# Nanobody recognition of a YecA family protein: a course in single interface changes

The surface in question is a shallow patch built from several helices and the loops that join them. Its middle is greasy and partly aromatic, and its rim is rich in acidic residues. The target is a YecA family protein from Ignavibacteriota, possibly one domain of a longer protein, and the binder is a nanobody. All structures and all binding outcomes below come from computation, not from the bench, so read them as predictions. Residue numbers simply count along each chain as shown.

Target sequence: MNTPLTLEDRLALAERMDDLMDEVDAGWSVPVMEGFFMALALAPEPPDVSAWIGEAVPTASLTPEEATSLTSLVMQLHTDVHDFLHNEDSEWVPLFAHTEPMDTALTALGFVQGMEHFAKVQWKMFTKEHAKTASTIRTVADYALEDGKVSADQFEIAEKKFMECVFEVVAFG
Starting nanobody: QVQLVESGGGLVQAGGSLRLSCAASGSISGAISVGWYRQAPGKQRELVAAIILGRFIDYADSVKGRFTLSRDNAKNTVYLQMNSLKPEDTAVYYCNVEKRRNYWGQGTQVTVSS

Co-folded model of the target and the binder:
């Protein structure tokens, strides 16, 4: 049976995915994956894995053995995030709690992209009814994109509220 | 380290079409974001269209259904097909790639006359 990834497992996966981004200019970071999987956990009809796995894990650039290993770890992470959001007793925390604030922005970016593309109706309704909370989540995500709209001061305030805001989305739906 | 060169801008009548191209000097497949921003006189620069995380294409509400973003990873090139152009689309359009650093092109002017 599969068991949840330990923090050590997640940090090792994160290091490997970051190395892959340098080596082959492809793949997602673990903070991005975690945010994206939070959104998938909230989607009423989550997408088939084929809709995103090819961008998350650059298997064409890997040996078959490593492609299988990384894909298995990513799928376990997907399960772990789902269980985190739906289990009040979970002691799991997002990886950014153990790393740095920019990782929170990347997690928020993954979350927003997942909501907008795979939970669009729910996200539109939430944004309409809870505009301030949705704006806070968007502010954190936008810091990962160099559009110039989010100052370091705005980000510092918003990123500390990010998980509280995500749990408001969870409670909404 | 990544150089971006835009082309395809110009003057066009309302209702017309233009295709913008952005050629990158290096790979763009692993970028957090690849796409187009625009800035009209006296306004803040705004997102027009971007490929986020290599998979998700976001469009500004004002251009949905009229503009199409695409890319050719083999040529490290991003395209913006702009149809049904309106005077409100008049702006300088900038190619943007977000990786470990943020890279911008020089901008290309799009002018839509009524």
């Amino acid at each position: 049976m599969n068991t949840p990834l330990t923090l050590e497992d997640r940090l090792a996966l994160a290091e490997r995915m970051d190395d892959l981004m340098d080596e082959v200019d492809a793949g997602w970071s673990v903070p991005v994956m975690e945010g994206f999987f939070m959104a998938l956990a909230l989607a009423p009809e989550p997408p088939d894995v084929s809709a995103w796995i090819g961008e998350a894990v650059p298997t064409a650039s890997l040996t078959p053995e490593e492609a299988t290993s990384l894909t298995s770890l990513v799928m376990q992470l997907h399960t772990d995030v789902h269980d985190f959001l739906h289990n009040e007793d979970s002691e799991w925390v997002p990886l950014f709690a153990h790393t740095e604030p920019m990782d929170t922005a990347l997690t928020a970016l993954g979350f927003v992209q997942g909501m907008e593309h795979f939970a669009k109706v729910q996200w539109k309704m939430f944004t309409k009814e809870h505009a301030k909370t949705a704006s806070t989540i968007r502010t954190v995500a936008d810091y990962a994109l160099e559009d110039g709209k989010v100052s370091a001061d705005q980000f510092e305030i918003a990123e500390k509220k990010f998980m509280e805001c995500v749990f408001e989305v969870v409670a909404f739906g | 380290q990544v150089q971006l060169v835009e082309s395809g801008g110009g003057l066009v009548q309302a209702g017309g079409s233009l295709r913008l191209s952005c050629a990158a000097s290096g790979s763009i497949s692993g970028a957090i974001s690849v796409g187009w921003y625009r800035q009209a006189p006296g306004k803040q620069r705004e997102l027009v269209a971007a490929i986020i995380l290599g998979r998700f294409i976001d469009y500004a509400d004002s251009v949905k259904g009229r503009f199409t973003l695409s890319r050719d990873n083999a040529k490290n090139t991003v395209y913006l097909q702009m149809n049904s152009l309106k005077p409100e689309d008049t702006a300088v359009y900038y190619c943007n790639v977000e990786k470990r650093r943020n890279y911008w092109g020089q901008g290309t002017q799009v002018t839509v006359s009524s």

On the target, W28, V32, F36, L109 and F118 form the greasy middle, with the polar Q113 and H117 among them. Around this lie the acidic D22, D25, E55, E116, E146 and D147. In the starting model, the binder's CDR2 covers the middle through I52, L53 and F56. CDR1 (S27, S29, G30) meets the target's D25, and CDR3 (E98, K99, R100, N102) reaches D22, D25 and E146. Each candidate below is made from the current lead, which at first is the starting nanobody. Try to guess each result from the chemistry before reading on.

1. The first candidate carries one change, L53I, in CDR2. Introducing L53I is predicted to lower binding to the target. In the current lead, L53 sits in the greasy middle, packing against the target's W28, V32, L109 and Q113, while its backbone hydrogen-bonds to W28. The model gives no dependable placement for the isoleucine version, so its new contacts cannot be read. Isoleucine is as greasy as leucine and about the same size, so the difference may lie in its shape, which is branched closer to the backbone. The starting nanobody remains the current lead.

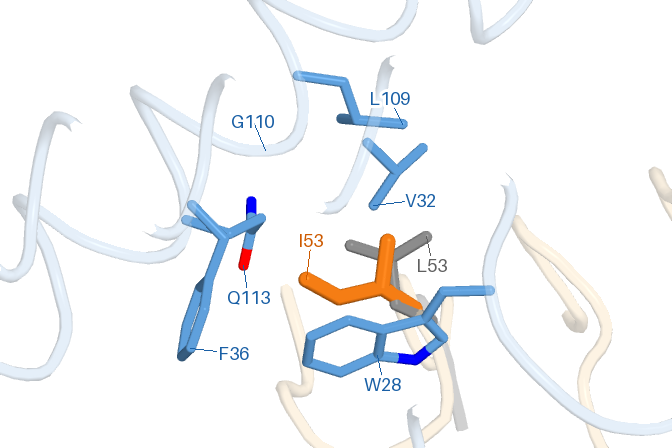
Close-up of L53I, with the old side chain in gray, the new one in orange and the target's W28, V32, F36, L109, G110 and Q113 in blue. Each close-up shows one of several predicted models, with close polar atoms joined by dashes; the discussion ignores those that don't recur across predictions.

2. The next candidate carries G30S, in CDR1. Once the G30S variant is considered, binding to the target is expected to decrease relative to the current lead. G30 has no side chain, and it meets the target through a hydrogen bond between its own backbone and that of D25. With serine here, the model again settles on no reliable arrangement, so the fate of that bond is unknown. One possible reason is size: serine adds a side chain where the binder had none, close to the target. The change is not kept.

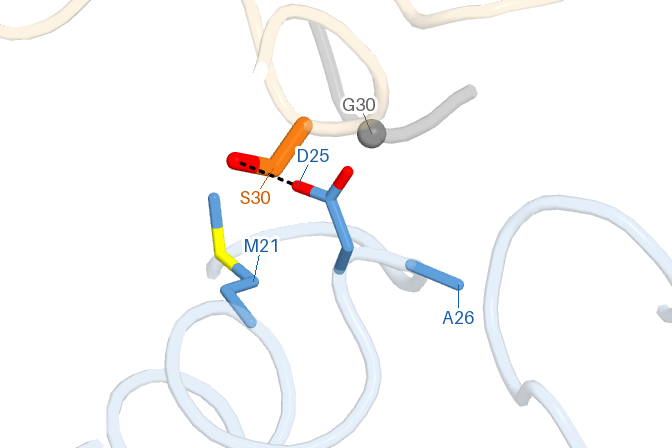
Close-up of G30S, with the target's M21, D25 and A26.

3. This candidate combines two CDR2 changes, L53M and I57S. I'd call L53M with I57S a loser for binding the target, as far as the prediction goes. L53 holds the central greasy contacts described in the first paragraph of this series, whereas I57 sits at the edge and only grazes the target's H117. The combined variant has no trustworthy modelled pose, so neither new side chain can be assigned contacts. Methionine keeps the greasy character at 53, while serine gives it up at 57, but the pair was made together and the loss cannot be pinned on either. The current lead is still the starting nanobody.

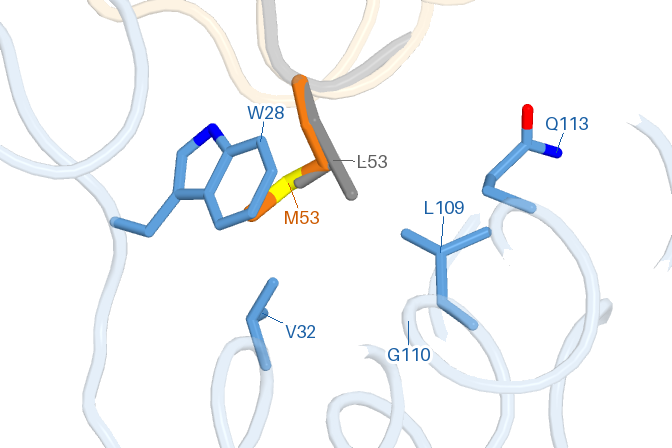
Close-up of L53M, laid onto the earlier design's pose, with the target's W28, V32, L109, G110 and Q113.

4. Here the change is I28R, in CDR1. The binding outcome for I28R, with the current lead as the point of comparison, is a predicted loss. I28 makes only slight contact with the target's D25. An arginine near an aspartate looks attractive on paper, since the charges are opposite, yet the model finds no settled position for this variant and shows no salt bridge to credit. The contacts therefore leave the loss unexplained. The lesson is modest: a favorable charge pairing on paper does not guarantee a better prediction. The change is dropped.

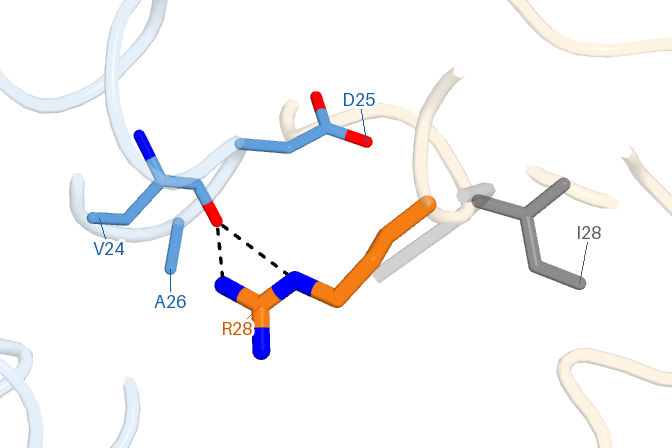
Close-up of I28R, with the target's V24, D25 and A26.

5. The change is E98H, in CDR3. Introducing E98H is predicted to raise binding to the target, and by a large margin. In the current lead, E98 lies close to the target's E146, two negative charges facing each other. The histidine side chain instead hydrogen-bonds to E146 and to the backbone of A144 and L145, and it packs against L145 and E146. Nearby, the binder's N102 gains a hydrogen bond to the backbone of L145. The likely reason is that removing a negative charge relieves repulsion, while histidine can still hydrogen-bond. E98H is carried forward, and the nanobody containing it becomes the current lead.

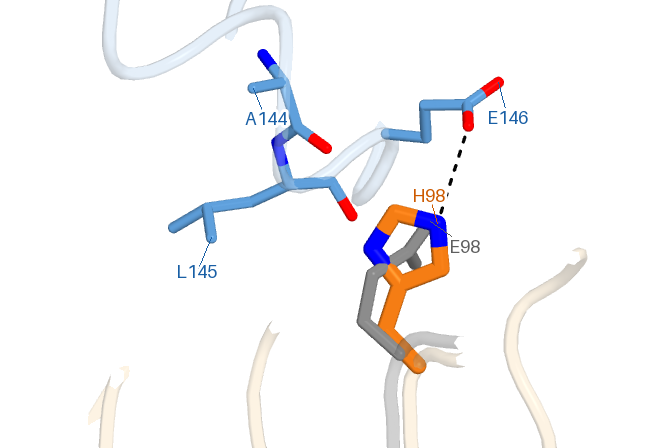
Close-up of E98H, with the target's A144, L145 and E146.

6. Two neighboring CDR1 changes come together in this candidate: S27V and I28G. Once the S27V and I28G variant is considered, binding to the target is expected to increase relative to the current lead. Everything here turns around the target's D25. S27 had hydrogen-bonded to D25 and packed on it, and V27 merely brushes it. I28 had grazed D25, and G28 now hydrogen-bonds to it through its backbone. S29 trades its side-chain hydrogen bond to the D25 backbone for a backbone-to-backbone one, and K99 now packs on D25 as well. One set of contacts largely replaces another, so the list does not clearly explain the gain, nor can it be divided between the two changes. Both are carried forward alongside E98H.

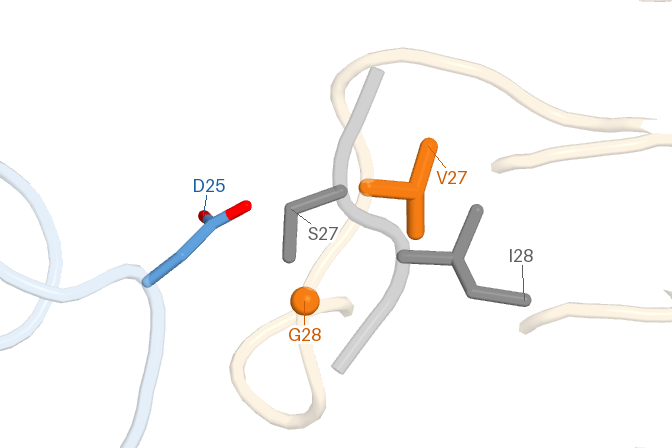
Close-up of S27V and I28G, with the target's D25.

7. The change is K99A, in CDR3. I'd call K99A a winner for binding the target, again on prediction alone. K99 packs on the target's D25 and forms a salt bridge with it. A99 keeps the packing but cannot keep the salt bridge. Hydrogen bonds are lost too: the backbone-to-backbone ones from S29 and G30 to D25, and the one from D58 to Q113. In exchange, the binder's A31 packs on M21, R100 on D22 and W104 on D147. Perhaps the smaller alanine lets its neighbors sit more snugly, though that is only an inference from size. K99A is carried forward, so the current lead now holds S27V, I28G, E98H and K99A.

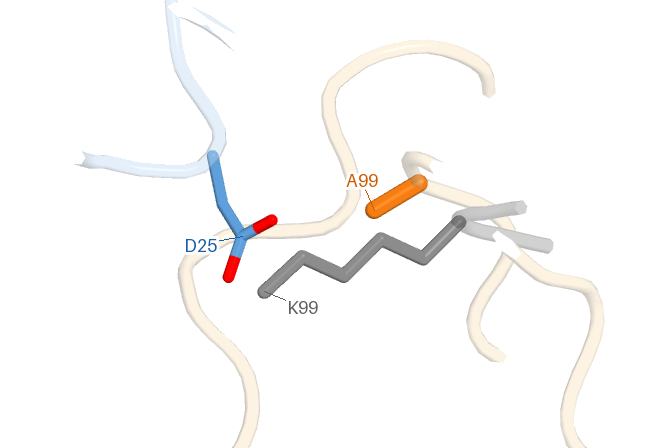
Close-up of K99A, with the target's D25.

8. L53M returns, this time alone and in the new current lead. The binding outcome for L53M, with the current lead as the point of comparison, is a predicted wash. M53 keeps the backbone hydrogen bond to W28 and the packing on W28, V32, L109 and Q113, and it adds contact with F36 and G110. The binder's I32 also comes to pack on L106. Leucine and methionine are both greasy and similar in size, which may be why they score alike, and the extra contacts bring no predicted advantage. The current lead keeps its leucine.

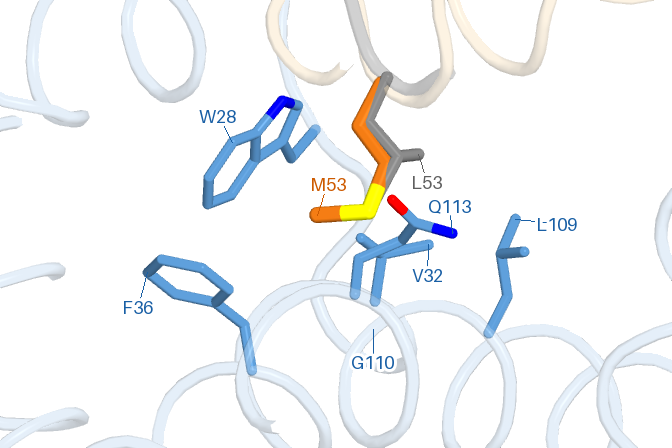
Close-up of L53M, with the target's W28, V32, F36, L109, G110 and Q113.

9. The change is S29I, in CDR1. Introducing S29I is predicted to leave binding to the target about where it was. In the current lead, the S29 side chain hydrogen-bonds to the backbone of D25. Isoleucine cannot form that bond with its side chain, and I29 makes no lasting contact with the target at all. Since the predicted binding hardly moves, the serine's bond appears to contribute little overall. The change is not adopted.

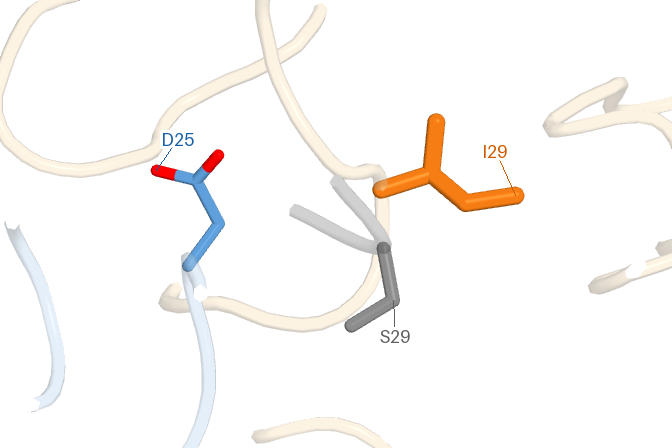
Close-up of S29I, with the target's D25.

10. This candidate pairs I32F, in CDR1, with L53M, in CDR2. Once the I32F and L53M variant is considered, binding to the target is expected to decrease relative to the current lead. I32 lightly touches L106, L109, A144 and L145, while F32 packs firmly on L106 and L109. M53 keeps its bond to W28 and its packing on W28, V32 and Q113, picks up F36 and G110, and loses L109. A31 gains a backbone-to-backbone hydrogen bond with D25, and D58 gains one to Q113, but A31 no longer packs on M21, nor W104 on D147. L53M alone was level, so suspicion falls on the bulkier phenylalanine or on the combination; I32F alone would be needed to tell. Neither change is kept.

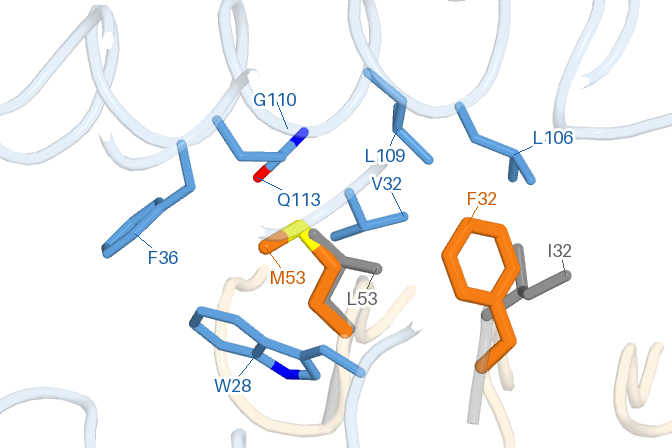
Close-up of L53M and I32F, with the target's W28, V32, F36, L106, L109, G110 and Q113.

11. Position 29 is changed again, now as S29N. I'd call S29N neutral for binding the target, by prediction. The serine's side-chain hydrogen bond to the D25 backbone gives way to a backbone-to-backbone hydrogen bond between N29 and D25. Asparagine is polar like serine, but the greasy isoleucine also came out level, so polarity at this position does not seem to decide much. The current lead stays unchanged.

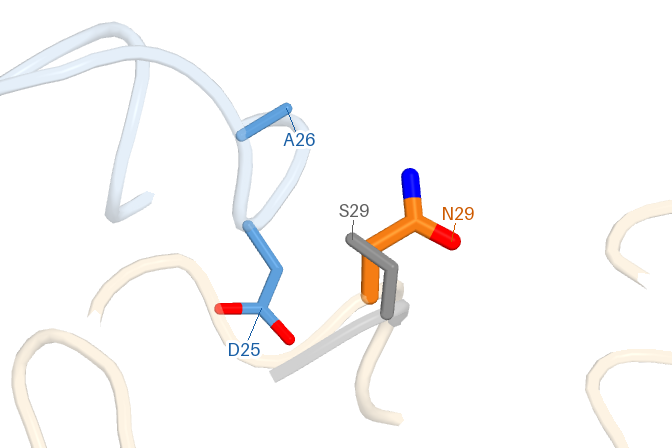
Close-up of S29N, with the target's D25 and A26.

12. Two changes are joined here: G30S in CDR1 and L53M in CDR2. The binding outcome for G30S with L53M, with the current lead as the point of comparison, is a predicted loss. Both G30 and S30 touch D25 only lightly. M53 keeps its bond to W28, gains F36 and G110 and gives up L109. Elsewhere, I32 packs on L106, D58 hydrogen-bonds to Q113 and H98 to the backbone of A144, while A31 loses M21. By contacts alone this looks like no worse an interface, so they do not explain the result. L53M was level by itself and G30S was a loss by itself in the starting nanobody, which makes the serine the likelier burden, though not a proven one. Both changes are set aside.

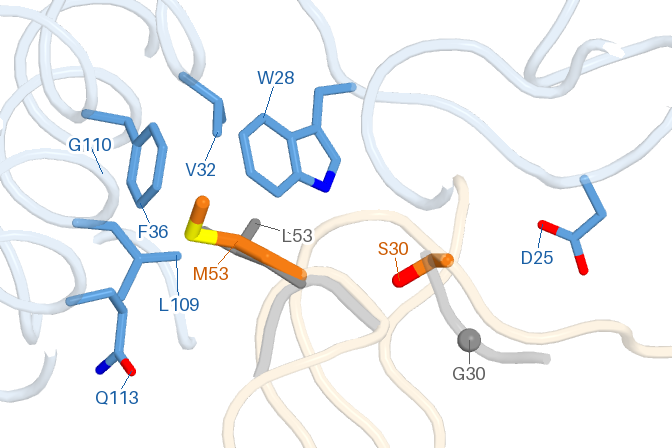
Close-up of L53M and G30S, with the target's D25, W28, V32, F36, L109, G110 and Q113.

13. The change is S33D, in CDR1. Introducing S33D is predicted to lower binding to the target. S33 skims the target's L145, and D33 packs on it, so the local contact actually grows. At the same time, the binder's W104 stops packing on D147. A plausible reason is charge: aspartate brings a negative charge to a part of the target that already has E146 and D147 next to L145. The serine stays.

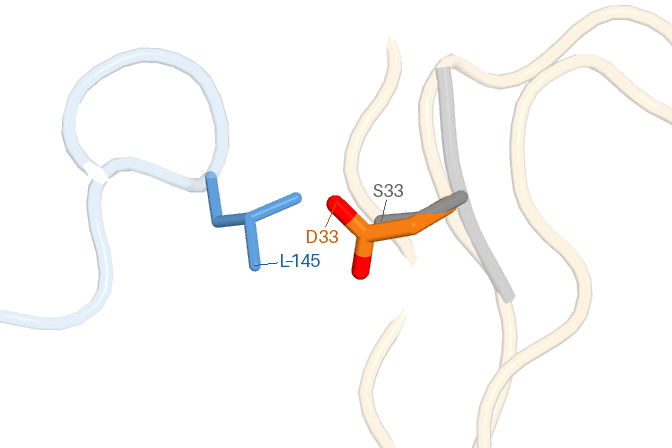
Close-up of S33D, with the target's L145.

14. Position 53 comes up once more, with L53F. Once the L53F variant is considered, binding to the target is expected to decrease relative to the current lead, and by a large amount. The leucine's packing on W28, V32, L109 and Q113 is the contact at stake, along with its backbone bond to W28. No reliable placement emerges for the phenylalanine version, so what replaces them is unknown. Phenylalanine is greasy enough, but its ring is bulkier and may not fit where leucine and methionine do. The current lead keeps L53.

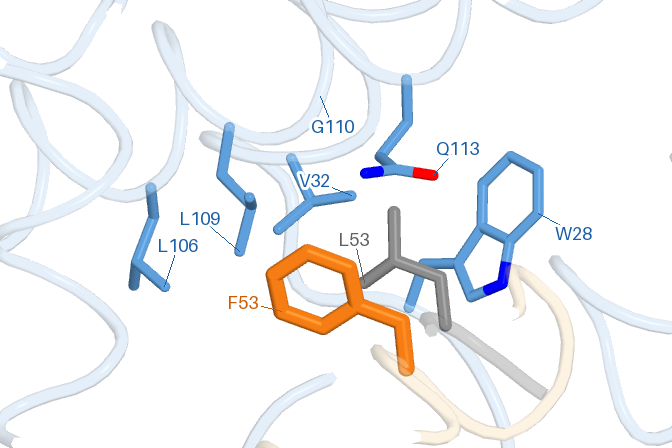
Close-up of L53F, with the target's W28, V32, L106, L109, G110 and Q113.

15. The change is F56L, in CDR2. I'd call F56L a loser for binding the target, and the predicted loss is large. F56 spans much of the greasy middle, packing on W28, F36, Q113, H117 and F118. The leucine variant has no dependable modelled pose, so its contacts stay unread. Leucine is greasy too, but smaller and without an aromatic ring, and it probably cannot cover the same aromatic-rich area. F56 remains.

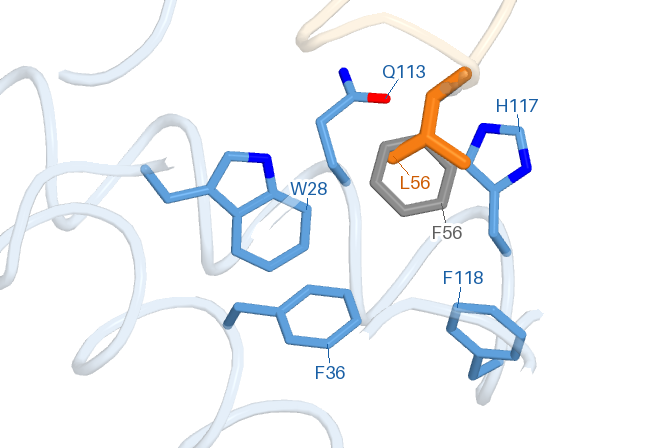
Close-up of F56L, laid onto the earlier design's pose, with the target's W28, F36, Q113, H117 and F118.

16. The same position is changed again, as F56T. The binding outcome for F56T, with the current lead as the point of comparison, is a large predicted loss. This time the new contacts can be read. T56 hydrogen-bonds to Q113 and H117 and packs on both, but it no longer reaches W28, F36 or F118. The binder's R55 moves in to pack on W28 and F118, which does not rescue the prediction. It seems that a small polar side chain, even one with two hydrogen bonds, cannot stand in for a large greasy one here. The change is not kept.

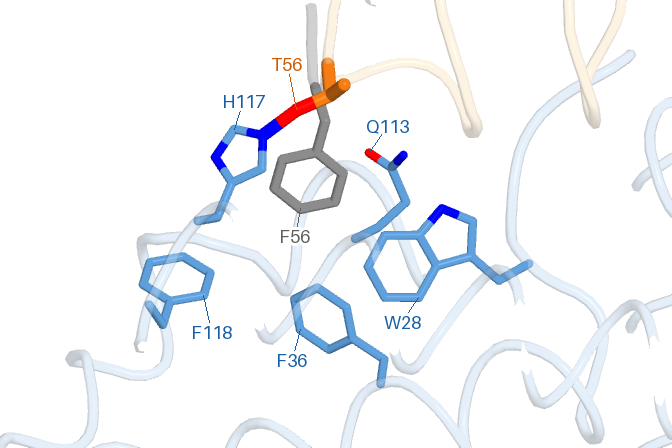
Close-up of F56T, with the target's W28, F36, Q113, H117 and F118.

The final design is therefore the starting nanobody with S27V, I28G, E98H and K99A, and it is predicted to bind far better than the start. Whether it binds in reality is unknown.

Final nanobody: QVQLVESGGGLVQAGGSLRLSCAASGVGSGAISVGWYRQAPGKQRELVAAIILGRFIDYADSVKGRFTLSRDNAKNTVYLQMNSLKPEDTAVYYCNVHARRNYWGQGTQVTVSS

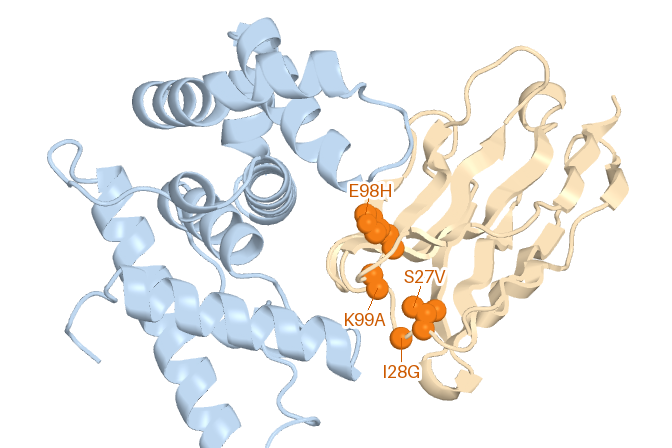
The whole final complex, with the target in pale blue, the binder in pale orange and the side chains that differ from the start as orange spheres.

What does this target want from a binder? Above all, the predictions favor a large aromatic side chain at 56, set among W28, F36, Q113, H117 and F118; both a smaller greasy residue and a small polar one cost a great deal. Position 53 wants a flexible greasy side chain. Leucine serves, methionine matches it in the later lead, and isoleucine and phenylalanine both fall short.

At the acidic rim, avoid adding negative charge: histidine is strongly preferred to glutamate at 98, and aspartate at 33 is a loss. Positive charge is no cure-all, however. Arginine at 28 is predicted to hurt, and alanine at 99 beats a lysine that had a salt bridge. R100 packs on D22 and pairs with its charge in the final model, which makes it sensible to keep, though it was never varied.

Around D25, small residues do well. Glycine at 30 looks safer than serine, and glycine at 28 belongs to a favorable pair with valine at 27, whose shares remain unseparated. Position 29 is tolerant, and phenylalanine at 32 is suspect but untested alone. Finally, a longer list of contacts is not in itself a better design: several candidates gained contacts and were still predicted to be level or worse.